User: The target is a CheY or CheY-like receiver domain from Pseudomonadota, and the binder is a 64-residue minibinder.

Target: MASPAKALNGLRILVVEDNFLAAEVIRVVLEDNGYTVVGPVGRVDDGVRLAEAEALDGAVLDVNLNGDRCFPIAETLRGRGVPFMFLTGYDSSSIPAELRDTQRLGKPILEQQLIDAIGDLLAG

Starting design: PFDFDVEGMPPEIMEQMMRLFMRVLRRRRRAPRGGRRRFRNMSEEELYREFMELVRAYYRRAQQ

A model of the two together, with the target as the first chain:
């Protein structure tokens, strides 16, 4: 009776989100579903540093980080082959064309939507 | 209890958001991490108010 989710336990997910409460919501959801959260951090430079240094299985990136864009973090992750998805607010039209195929999840985040999106992300 | 009246939000979604908020409160007490001193020092009422503002801002706009 081995749980199928046991292969997902401890998988390391970087979280970059500048709103402290939103970041804690994401952390709680991921941890309750067996993931290990790296971060959360709210700044692009902190996100790049973690994306370069940490062993990661995936990432969840808020597109707008206090007026800065998360795209340098996404570039770093892509170079390492780490899958990632974007969290978007009301309007996702600001995403560059070369990143438009990136998986996206709209705010506000509902728990099952986030978990389903992460599962899809990591399956590929 | 707290006022959860978000115009147009289905009761089932309101219940899910409240359960999530309560989980956040429980997890704050067990594992304060990071450098989020502000988060650790907020009262439950302040956290509830911040959470409701977050929910209201996003849900109302999604309905327009």

How does the binder sit?

Model: Every structure and binding outcome here comes from computation, with nothing measured. The binder lies along a target helix and neighbouring loops. Its first helix sets L20 and V24 against target V25, while its R23 and R27 reach acidic residues nearby. Binder F39 and M42 cover target F20. The third helix runs from target L21 and A22 to Y90, K107 and P108. This design is our template, the best so far, against which mutations are compared.

User: What does R23Q+V24M+A57E do?

Model: Binder R23 packs against target V28 and D32 and forms salt bridges with D32 and E111. Binder V24 touches target V25 and V28, and binder A57 grazes target Y90. The design ranks about level, so the template stays. Q23 hydrogen-bonds to target D32, M24 meets target E24 and V25, and E57 has no steady partner. Binder F39 and L54 also gain target L21, perhaps offsetting the lost salt bridges.

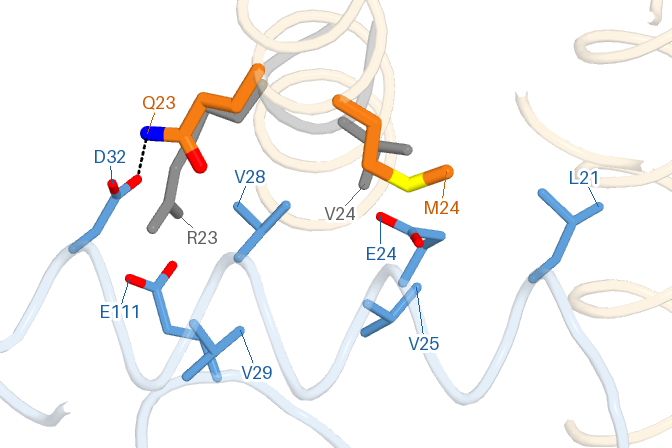
R23Q and V24M near target V25, V28 and D32, with old side chains gray, new ones orange and target residues blue. Each close-up shows one of several predicted models, with close polar atoms joined by dashes; the text follows the consensus of the predictions, so the two can differ.

User: And R23F, putting a ring where the arginine pairs with target D32 and E111?

Model: Predicted affinity decreases, and no reliable binding position emerges. Phenylalanine offers those acids neither charge nor hydrogen bonds, a likely cost.

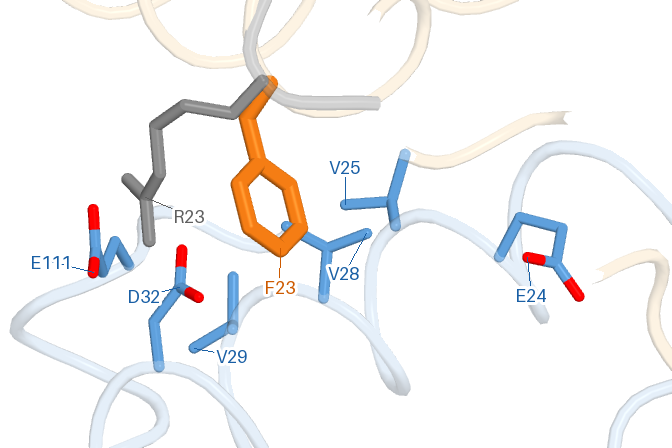
R23F laid onto the template's pose, near target V28, D32 and E111.

User: What about I13Q+R23Q+V24L?

Model: Besides changing binder R23 and V24 again, this replaces binder I13, which rests on target L110. The predicted effect is neutral, and nothing is kept. Q13 still touches L110, Q23 hydrogen-bonds to target D32, and L24 spans target L21, E24 and V25. Binder R19 picks up a salt bridge with target E111, possibly standing in for R23.

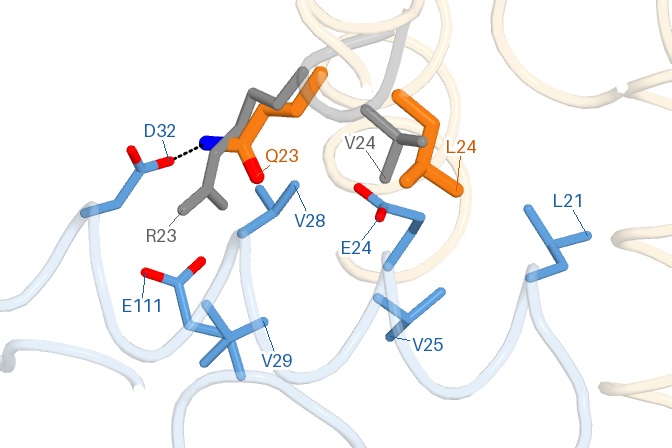
V24L and R23Q beside target L21, E24, V25 and D32.

User: How does R27P+R38K+L54V fare?

Model: Binder R27 lies on target V28 and pairs with E31 and D32. Binder R38 has no steady contact, and binder L54 touches target A22. The design scores below the template, with its placement uncertain. Proline removes the charge and tends to break helices, making it a suspect, though none of these mutations is isolated.

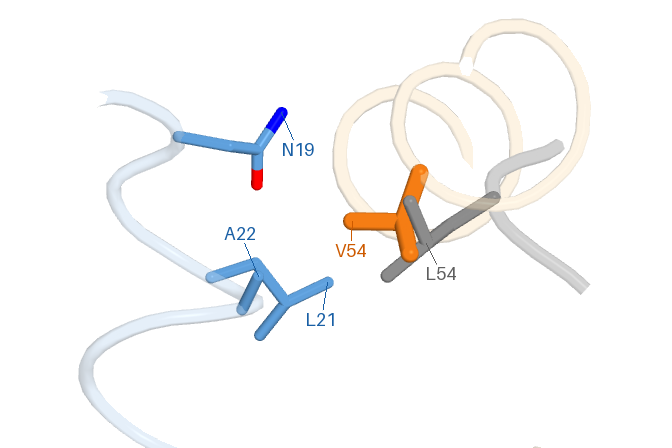
L54V beside target N19, L21 and A22.

User: What happens with L20W+R27E+E50L?

Model: Binder L20 sits on target V25, binder R27 pairs with target E31 and D32, and binder E50 brushes target L21. This ranks worse, without a dependable model of the complex. The new glutamate may repel its former partners, and tryptophan may be an awkward fit.

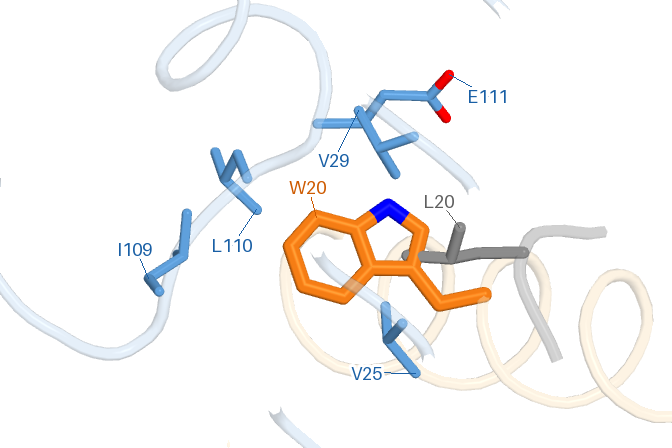
L20W near target V25, V29 and L110.

User: Suppose R23Q comes alone, replacing the arginine that bridges target D32 and E111?

Model: The predicted effect is negative, and the binder has no convincing placement. Both level-ranking designs with Q23 also enlarge binder residue 24 and gain contacts elsewhere, so their other mutations probably compensate for the missing charge.

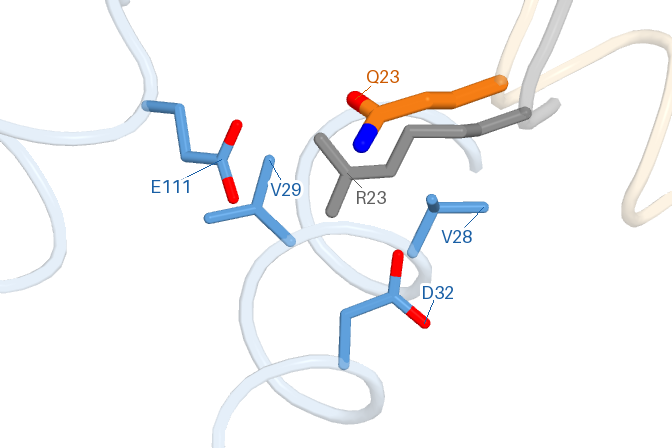
R23Q near target V28, D32 and E111.

User: What about L20F, where the leucine touches target V25?

Model: It scores below the template and yields no trustworthy pose. Phenylalanine is also hydrophobic, so its larger, flatter shape may be the difficulty.

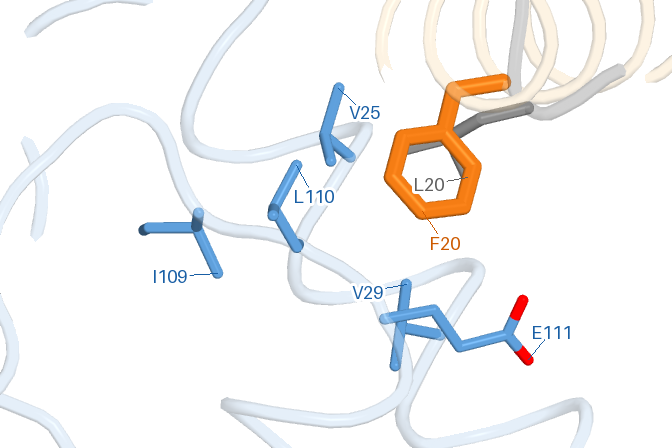
L20F beside target V25, V29 and I109.

User: And R23K, exchanging the arginine at target D32 and E111 for lysine?

Model: Predicted affinity is about unchanged, and the template stands. Binder K23 retains the packing on target V28 and D32 and the salt bridges to both acids. A positive charge on a long side chain appears sufficient.

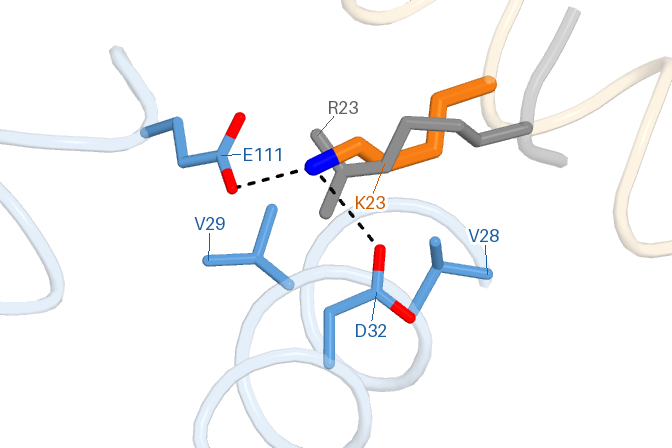
R23K with target V28, D32 and E111.

User: What does F51P+Y58E+R61M do?

Model: All lie in the binder's third helix. F51 covers target L21 and V25, Y58 lies against target Y90, K107 and P108, and R61 touches Y90. The design ranks worse, and where it would sit is unclear. Proline could both distort the helix and uncover a hydrophobic patch, but the individual effects cannot be separated.

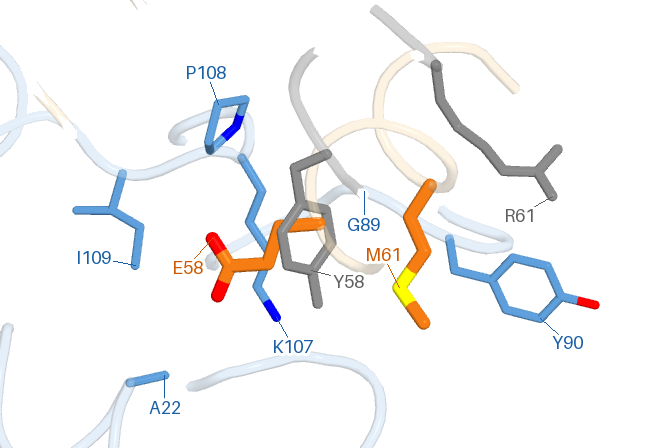
Y58E and R61M near target Y90, K107 and P108.

User: How about L20R+R36I+L54M?

Model: Binder L20 and L54 touch target V25 and A22, respectively. R36, in a binder loop, pairs with target E24 but is close to the like-charged target R27. Predicted affinity decreases, with no well-defined complex. Placing a charge against V25 is one plausible cause, and losing the E24 salt bridge is another.

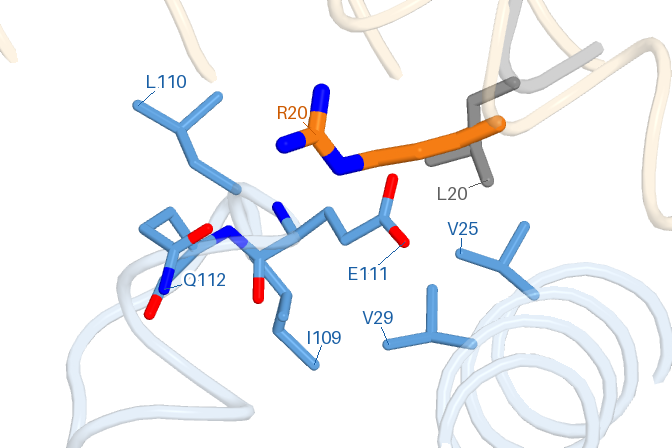
L20R overlaid on the template's pose, near target V25, V29 and E111.

User: And M17R+R23T+Y58K?

Model: Binder M17 just reaches target L110, binder R23 pairs with the target's acids, and binder Y58 lies against target K107 and its neighbours. The predicted effect is negative, and the pose is unresolved. Threonine cannot form the salt bridges, and the new lysine may repel K107.

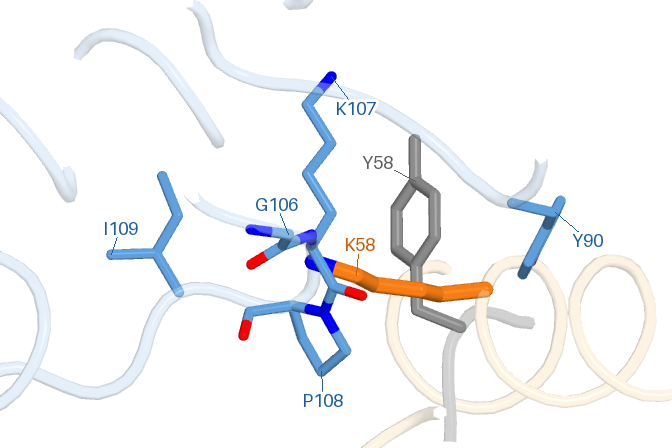
Y58K placed on the template's pose, near target Y90, K107 and P108.

User: What if L20K alone replaces the leucine on target V25?

Model: That ranks worse, with no credible placement. A charged tip probably suits this hydrophobic spot poorly. Together with L20F, it suggests that both shape and nonpolar character matter.

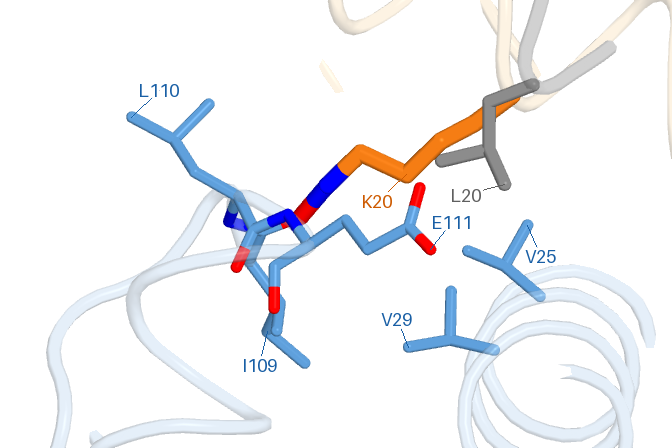
L20K near target V25, V29 and L110.

User: What comes of V24R+R38Y+F39L?

Model: Binder V24 nestles against target V25 and V28, binder R38 lacks a steady partner, and binder F39 packs on target F20 and E24. The design scores below the template and finds no reliable pose. Methionine and leucine are tolerated at 24 in combinations, so burying a charge there may be the trouble, though losing the F39 ring could contribute.

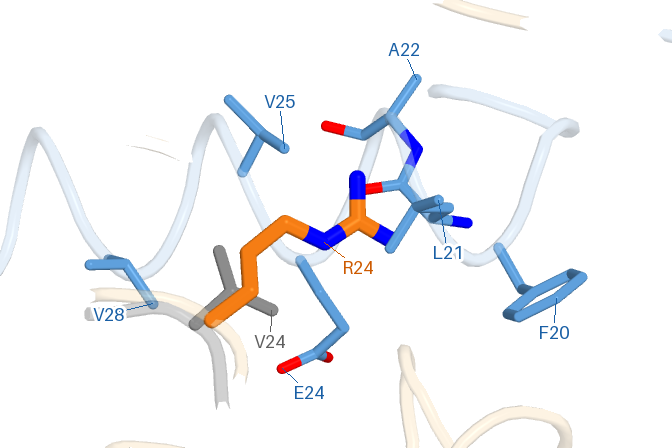
V24R laid onto the template's pose, near target E24, V25 and V28.

User: And R23E+R27N+R38V?

Model: Binder R23 and R27 together engage target E31, D32 and E111, while binder R38 makes no lasting contact. Predicted affinity decreases, and the arrangement is uncertain. Reversing one charge and removing the other likely turns attraction to this patch into repulsion.

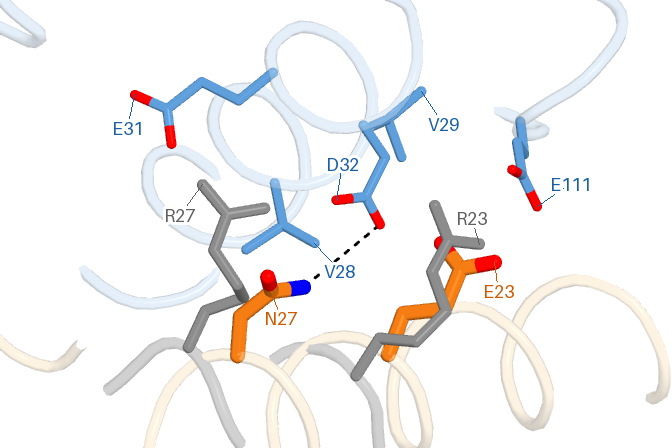
R23E and R27N facing target E31, D32 and E111.

User: What about Y58E alone, replacing the tyrosine against target Y90, K107 and P108?

Model: It ranks far better and becomes the template. Binder E58 gives up Y90, still packs on K107 and P108, and forms a salt bridge with K107. Elsewhere, binder L20 gains target V29, and binder R36 hydrogen-bonds to the backbone of target E17 and D18. Complementing the lysine's charge probably drives the gain. The earlier result for F51P+Y58E+R61M therefore seems due to the accompanying mutations.

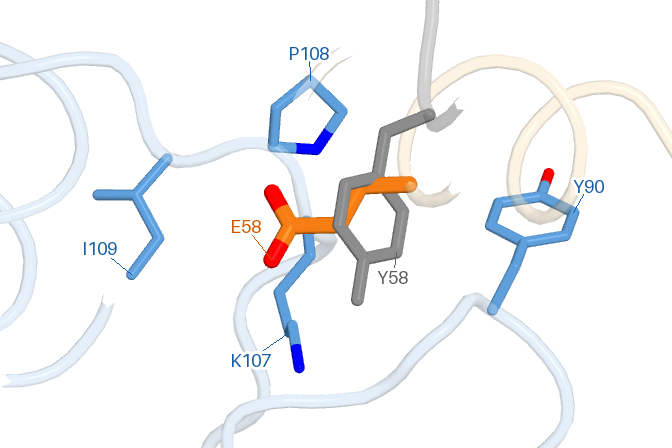
Y58E beside target Y90, K107 and P108.

User: On that template, what does R36L+F39I+A62W do?

Model: Binder R36 has those backbone hydrogen bonds and touches target F20. Binder F39 covers target F20, L21 and E24, and binder A62 grazes target K107. Predicted affinity decreases sharply. L36 keeps only F20, I39 keeps the same partners, and W62 reaches target P108. Binder E50 gains F20, but binder L20, V24 and L47 lose target V29, V28 and F20, respectively. The lost hydrogen bonds and looser packing may both contribute.

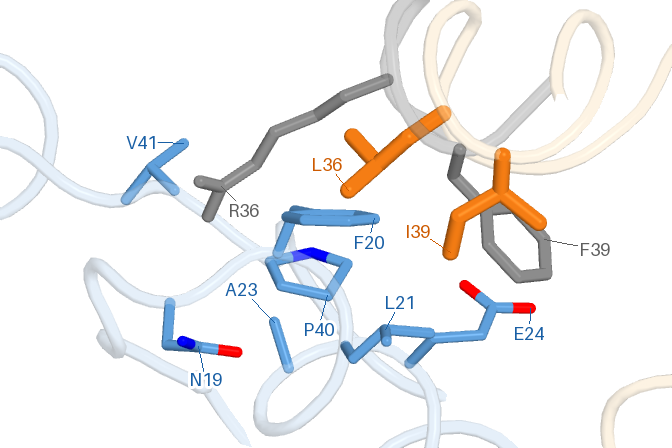
R36L and F39I near target F20, L21 and E24.

User: And R36S+L54I+Y59W?

Model: Binder R36 bonds to the backbone of target E17 and D18, binder L54 touches target A22, and binder Y59 barely reaches target P108. The predicted effect is positive, and this becomes the template. S36 hydrogen-bonds through its backbone to target E24, I54 packs on target N19 and L21, and W59 rests on P108. Binder E50 also gains target F20 and L21. Fuller packing may explain the gain, though no single mutation can be credited. The arginine's hydrogen bonds appear dispensable in this combination.

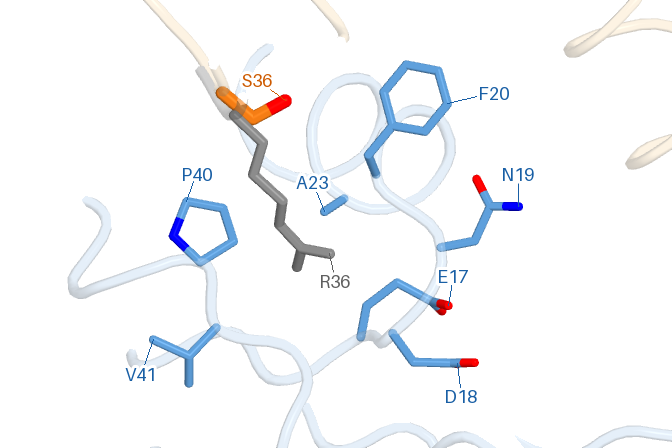
R36S near target E17, D18 and F20.

User: How does L20W+R23N+R61M compare?

Model: Binder L20 now touches target V25 and V29, binder R23 pairs with target D32 and E111, and binder R61 skims target Y90. The design scores below the template. W20 hydrogen-bonds to the V25 backbone and spreads onto target I109, L110, E111 and L114. N23 only hydrogen-bonds to D32, and M61 still skims Y90. Binder Q16 and M17 gain target L110, but binder L47 and F51 lose target L21. The added packing apparently fails to repay that loss and the missing salt bridges.

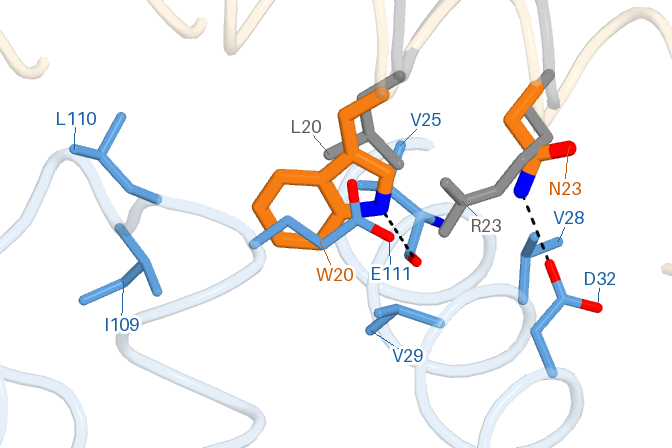
L20W and R23N among target V25, V29, D32 and E111.

User: What about R27M+L47R+R61H?

Model: Binder R27 lies on target V28 and pairs with E31 and D32. Binder L47 packs on target F20 and L21, and binder R61 grazes target Y90. This ranks far worse. M27 keeps V28 without the salt bridges, R47 hardly reaches L21, and H61 packs on target G89 and bonds to its backbone. Binder R38 and M42 also lose target F20. Weakening the charged and hydrophobic patches together probably accounts for the drop.

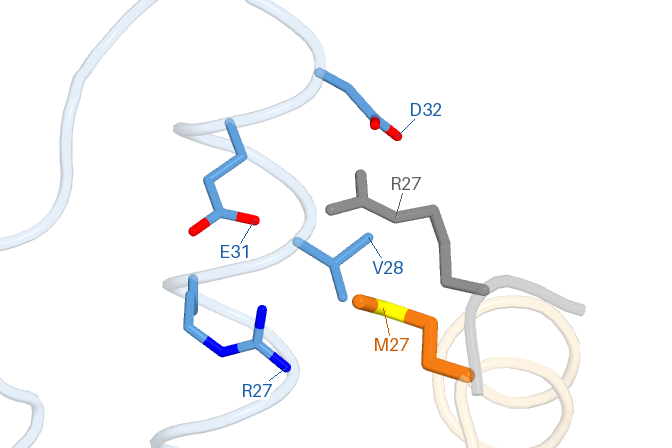
R27M beside target R27, V28, E31 and D32.

User: Which design is best overall?

Model: The one carrying R36S+L54I+Y58E+Y59W. It ranks far better than the start, and its predicted interface is confident.

Final design: PFDFDVEGMPPEIMEQMMRLFMRVLRRRRRAPRGGSRRFRNMSEEELYREFMEIVRAEWRRAQQ

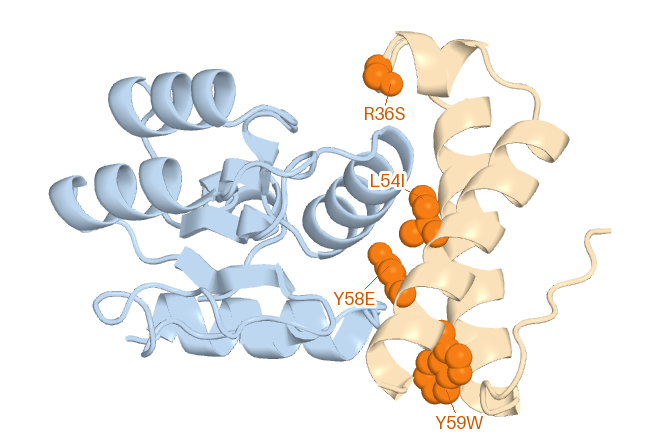
The final complex, with the target pale blue, the binder pale orange and side chains differing from the start as orange spheres.

User: What does this target want from a binder?

Model: The predictions favor a hydrophobic centre flanked by complementary charges. Target V25, V28 and V29 suit aliphatic side chains, with leucine at binder position 20 and valine, or possibly leucine or methionine, at 24. Target F20 and L21 are covered mainly by binder F39, M42, L47, F51 and I54.

On one flank, target E31, D32 and E111 favor positive charges: arginine or lysine at binder 23 and arginine at 27. On the other, glutamate at binder 58, beside target K107, gives the clearest predicted gain, although the final model shows it packing on K107 and P108 without the salt bridge. Binder S36, I54 and W59 are supported only as a set.

The predictions argue against aromatic or positive residues at binder 20 and against giving up the charge at 23 without compensation. With less certainty, since the evidence comes from combinations, they also disfavor removing the charge at 27, arginine at 24 or 47, lysine at 58, and proline in the contacting helices.